Student: The target is the catalytic domain of YafK, a putative L,D-transpeptidase from Escherichia coli. Where does the 75-residue minibinder sit on it?

Target sequence: VYIQIFKEERTLDLYVKMGEQYQLLDSYKICKYSGGLGPKQRQGDFKSPEGFYSVQRNQLKPDSRYYKAINIGFPNAYDRAHGYEGKYLMIHGDCVSIGCYAMTNQGIDEIFQFVTGALVFGQPSVQVSIY

Starting binder: QRDRAWRDMDRLFRRALAAHRAGDPAALRKVIDEAERQVRAAKRPKSRNKLQFLLEMIKNMTLENLEEWTRLIEQ

The predicted pose of the binder on its target:
Amino acid sequence: VYIQIFKEERTLDLYVKMGEQYQLLDSYKICKYSGGLGPKQRQGDFKSPEGFYSVQRNQLKPDSRYYKAINIGFPNAYDRAHGYEGKYLMIHGDCVSIGCYAMTNQGIDEIFQFVTGALVFGQPSVQVSIY
Amino acid sequence: QRDRAWRDMDRLFRRALAAHRAGDPAALRKVIDEAERQVRAAKRPKSRNKLQFLLEMIKNMTLENLEEWTRLIEQ
Repeated sequence: VYIQIFKEERTLDLYVKMGEQYQLLDSYKICKYSGGLGPKQRQGDFKSPEGFYSVQRNQLKPDSRYYKAINIGFPNAYDRAHGYEGKYLMIHGDCVSIGCYAMTNQGIDEIFQFVTGALVFGQPSVQVSIY
Repeated sequence: QRDRAWRDMDRLFRRALAAHRAGDPAALRKVIDEAERQVRAAKRPKSRNKLQFLLEMIKNMTLENLEEWTRLIEQ
């Protein structure tokens, strides 16, 4: 499973590899993300992150106060090399965001099910690319 | 439209779990056959892809993995 987020378009595209090919499962509208375009650089700058992130099983939060959540692992190595900072940035439900990618509850339900399935099925991590 | 696709997936998951718990290979085969039939009948690519993902999971999961996934997605 592979996730692409497009901040300008406000979409999250979910892909799955079925056999030899990646196939689009669905596109989900992002309710809200914080800040404008451009990468998050500092805690409290109210910007959502850009770049490439990896989700492992311990980053799944089925009992989030924002319904369900997936921690994307900000900062990644690129962010750290550039001195960018922040933490606990997530894809989650409840359409409220402070530096996160907020989805509807129905949207995160589907995303969470497919991401969890991939990780339980034996995929070591789910890649998230944010543009 | 979206509700229907998720209800079908949820029903198939629950039947697969029940079949595994009962140790009933015939019931599990019926669930797999139903999922394959729905994949072939699905006209929309998104619905077909979601059903195909389910089918692969049912065919490849053990009871333990299926129960774990169900716990994580049902709160």

Tutor: Mainly along a target helix carrying Q113, F114, T116, G117, V120 and F121, a largely nonpolar surface beside the target's acidic D26 and E110. The binder's third and fourth helices supply most of the contacts. All structures and outcomes here are computed, not measured.

Student: Taking the starting binder as the working design, what does N49K/K50F/Q75K do?

Tutor: It is predicted to be deleterious. Binder N49 originally grazes the target, Q75 rests on target P62, and K50 forms salt bridges with target D26 and E110. Phenylalanine cannot pair with those acids, a plausible cost, but the mutant has no reliable placement and the mutations cannot be judged separately.

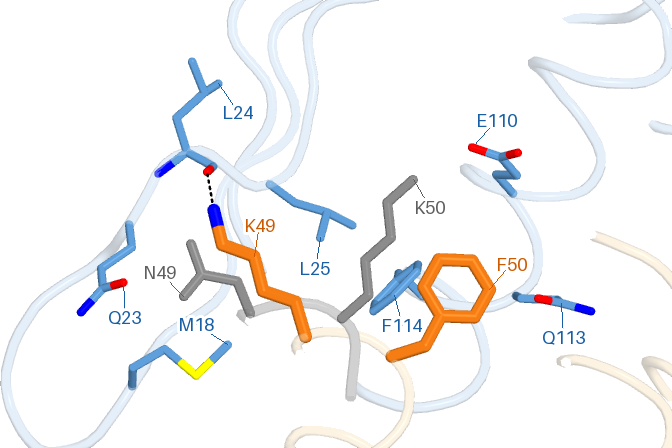
Binder K50F and N49K near target L25, E110 and F114, with old side chains gray, new ones orange and target residues blue. In every panel, a dashed line is a polar contact in that particular model; the text goes by what most predictions agree on, which may be fewer bonds.

Student: What about K46A/M61H/W69T?

Tutor: The prediction is deleterious, and the binding geometry is uncertain. Binder M61 only brushes target V120, but K46 pairs with target D26, and W69 covers target Q113, T116 and G117. Losing the charge or the broad ring could explain the result.

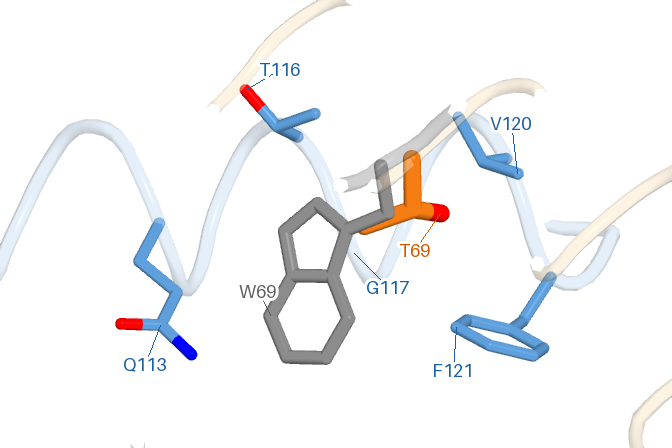
Binder W69T beside target Q113, T116 and G117.

Student: And W6R/W69V?

Tutor: This mutant is also predicted to be deleterious, so the starting binder stays. It removes both W69 and the first helix's W6, which lies against target E110 and Q113. Lost aromatic packing may matter, though no dependable pose shows what the replacements do.

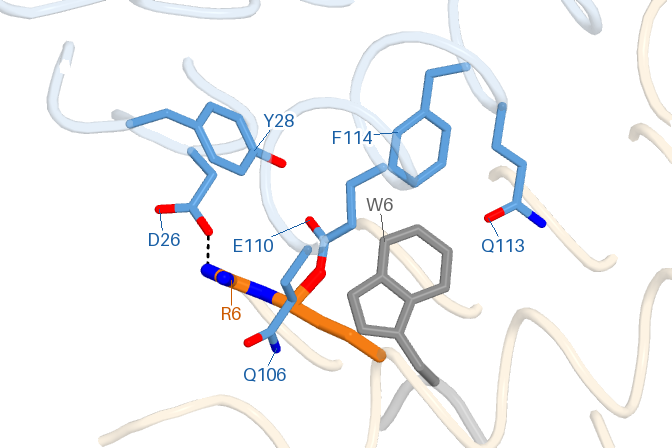
Binder W6R near target E110, Q113 and F114.

Student: How does N65Q fare?

Tutor: It is predicted to be strongly beneficial and becomes the working design. In the binder's fourth helix, N65 touches target V120. Glutamine keeps that contact and adds a hydrogen bond to the same residue's backbone. Its extra methylene probably brings the amide within reach. Nearby, binder E68 gains contact with target V120, and binder M61 replaces M57 against target G117.

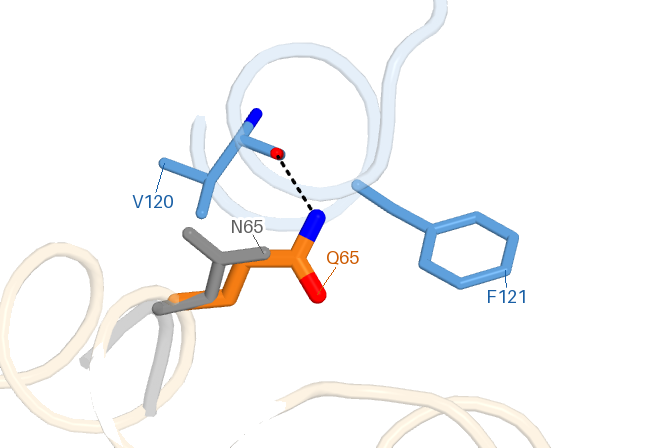
Binder N65Q beside target V120 and F121.

Student: What happens with K30A/L66F/W69Y?

Tutor: It comes out as deleterious in the prediction. Binder positions 30 and 66 make no lasting target contact before or after. Tyrosine at 69 covers much the same patch as tryptophan and hydrogen-bonds to target Q113, but the bonds to target T116 and the Q113 backbone disappear. Binder N49 also loses its hold on target M18 and L24.

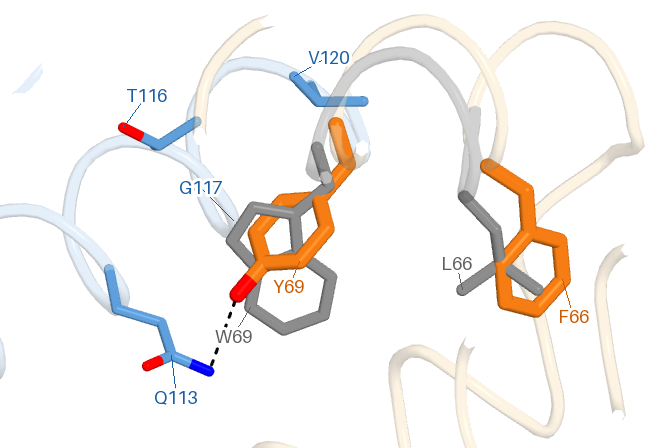
Binder W69Y and L66F with target Q113, T116, G117 and V120.

Student: And L66F/W69Y, leaving K30 alone?

Tutor: That is predicted to be deleterious too, so the setback does not require K30A. Binder F66 again has no stable target contact. Y69 bonds to target Q113, including its backbone, but not to target T116, and the same N49 contacts go. Neither mutation can be blamed alone, and the working design still carries only N65Q.

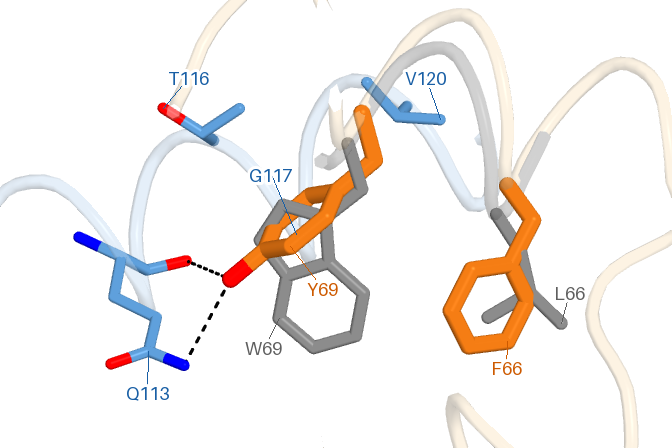
Binder W69Y and L66F, shown with target Q113, T116 and G117.

Student: What does I73V do?

Tutor: It is predicted to be neutral and is not kept. Near the end of the binder's fourth helix, valine retains the backbone hydrogen bond to target K68 and the contact with target Q113, while also touching target T116. Isoleucine's extra carbon seems dispensable.

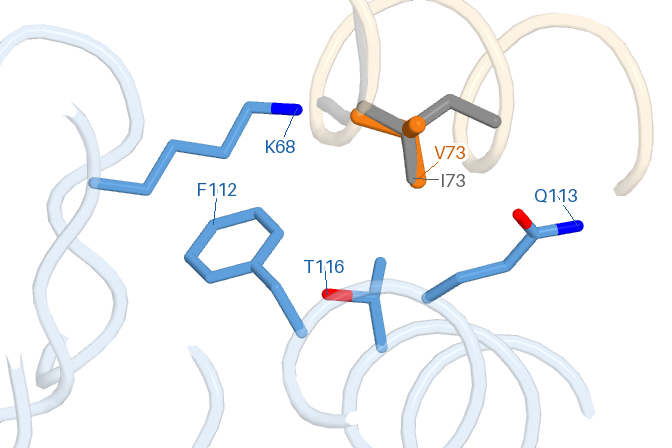
Binder I73V among target K68, F112, Q113 and T116.

Student: How about W6M/M57L/W69Y?

Tutor: This combination is predicted to be beneficial, and all three mutations enter the working design. Binder W6 lies against target D109, E110 and Q113, whereas M6 meets target F114, arguably a better partner for a nonpolar side chain. Binder L57 keeps methionine's contact with target F121 and adds G117. Y69 still covers target T116 and G117, and both it and binder D10 hydrogen-bond to target Q113. Since W69Y also appears in deleterious mutants, its companions may matter, but none is isolated.

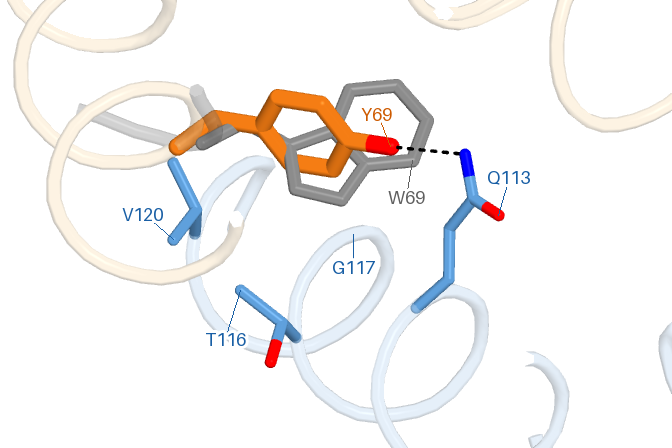
Binder W69Y with target Q113, T116, G117 and V120.

Student: What about L57H?

Tutor: The predicted effect is neutral, so leucine stays. From the binder's third helix, histidine touches target G117 and F121 just as leucine does. Glycine has no side chain, which may leave room for either shape.

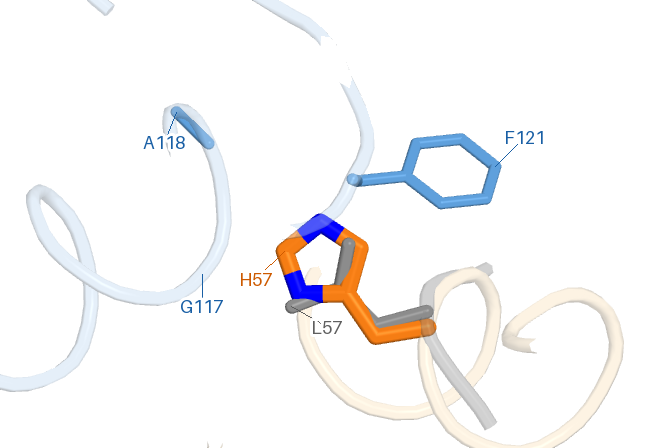
Binder L57H near target G117, A118 and F121.

Student: And F53I?

Tutor: It too is predicted to be neutral, and F53 remains. This third-helix phenylalanine sits against target V1, V16, F114 and A118. Isoleucine keeps target V16 and F114 and trades the others for L25, suggesting that this patch accepts nonpolar bulk without a ring.

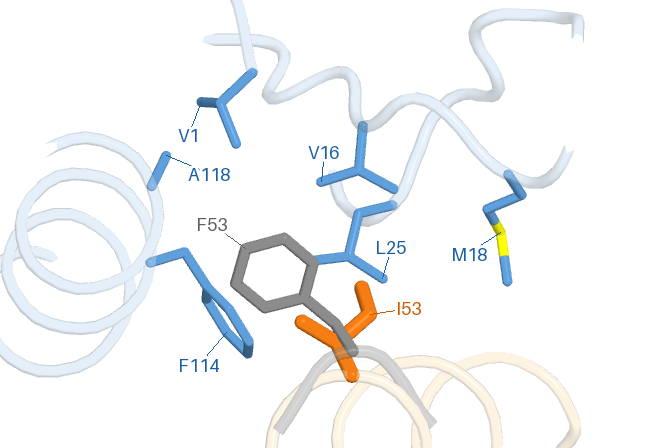
Binder F53I among target V1, V16, L25, F114 and A118.

Student: What comes of L57R/M61G?

Tutor: The pair is predicted to be beneficial and joins the working design. Binder R57 preserves the packing against target G117 and F121 and adds a hydrogen bond to the G117 backbone. Arginine plausibly suits this spot by combining a nonpolar stem with a hydrogen-bonding tip. In the binder's loop, G61 gives up most of methionine's contact with target V120 and F121, while binder L66 and Y69 now reach that F121. Binder Q65 loses its bond to target V120, so the gain may reflect a wider rearrangement.

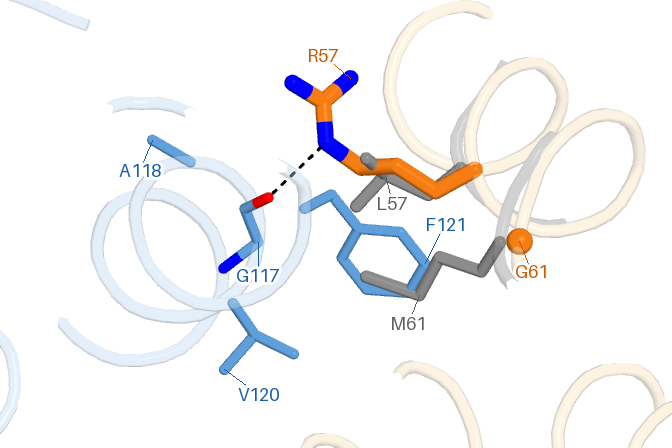
Binder L57R and M61G beside target G117, V120 and F121.

Student: How does K46R/K50R/Y69S do?

Tutor: It is predicted to be strongly deleterious and is set aside. Both arginines keep the lysines' salt bridges, and R50 adds a hydrogen bond to target Y28. Serine at 69, however, touches only target F121, losing tyrosine's bond to target Q113 and its cover over T116 and G117. Binder M6 also leaves target F114. The missing ring is the likeliest cause, though the arginines cannot be cleared.

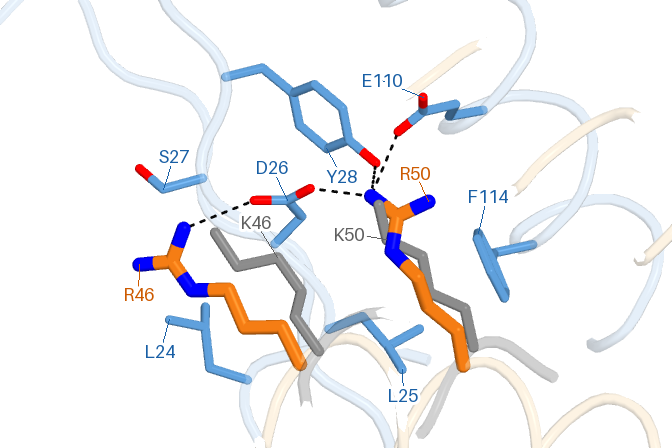
Binder K50R and K46R near target D26, Y28 and E110.

Student: What about L54I/R57H?

Tutor: The prediction is neutral, leaving the working design unchanged. Binder L54 rests on target Q113 and F114, while I54 merely skims Q113. H57 keeps the packing on target G117 and F121 but lacks arginine's backbone bond. New contacts, such as binder F13 on target F121, may compensate, or that bond may simply contribute little.

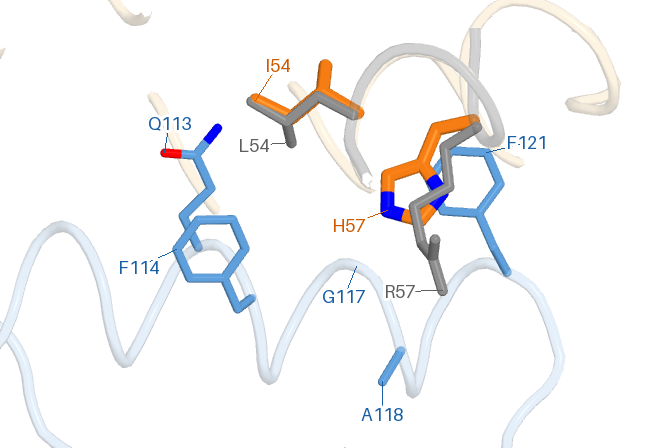
Binder R57H and L54I with target Q113, F114, G117 and F121.

Student: And L72V?

Tutor: This mutation is predicted to be neutral and is not carried forward. In the binder's fourth helix, leucine touches target P62 and T116, and valine touches target F112 and T116, apparently an even trade. Binder E68 loses its salt bridge to the target's R57 without evident net cost.

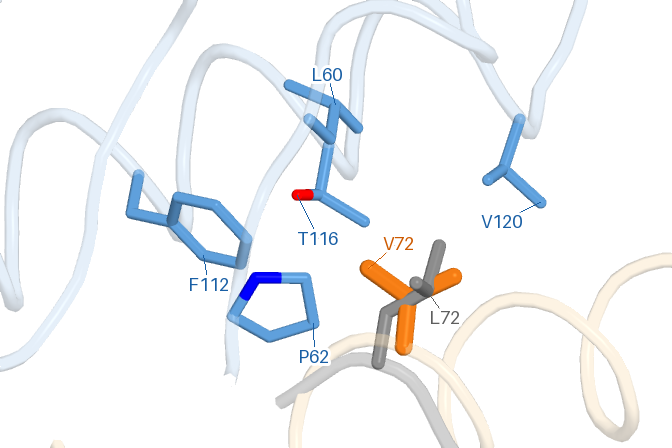
Binder L72V near target P62, F112 and T116.

Student: Which design is best overall?

Tutor: The one carrying W6M/M57R/M61G/N65Q/W69Y relative to the start. Together these mutations are predicted to be strongly beneficial, and the interface is modelled with confidence.

Its sequence is: QRDRAMRDMDRLFRRALAAHRAGDPAALRKVIDEAERQVRAAKRPKSRNKLQFLLERIKNGTLEQLEEYTRLIEQ

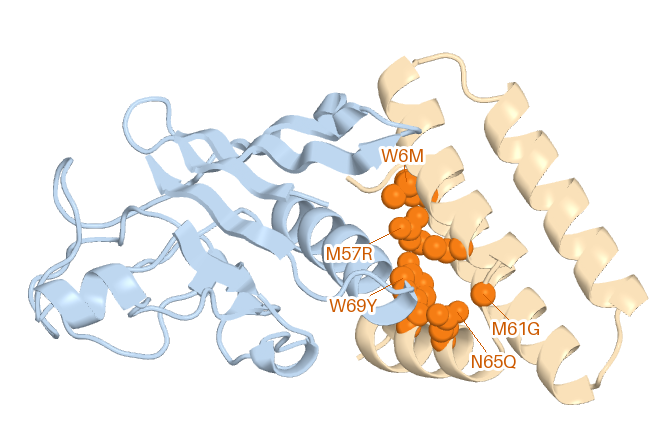
The whole final complex, with the target pale blue, the binder pale orange and side chains that differ from the start as orange spheres.

Student: So what does this target want from a binder?

Tutor: The predictions favor nonpolar cover along the target helix, edged with hydrogen bonds. Binder M6, F53 and L54 gather around target F114, with isoleucine tolerated at 53. Binder position 57 needs to lie over target G117 and F121, as leucine, histidine and arginine all do; the best design pairs arginine with glycine at 61. Glutamine at binder 65 is the clearest single gain, although its backbone bond does not persist.

They also favor positive side chains at binder 46 and 50, facing the target's acidic D26 and E110, and an aromatic hydrogen-bond donor at binder 69, over target Q113, T116 and G117. Avoid removing those charges or shrinking position 69 to serine, threonine or valine. Every mutant that does so is predicted to be deleterious, though each carries other mutations as well.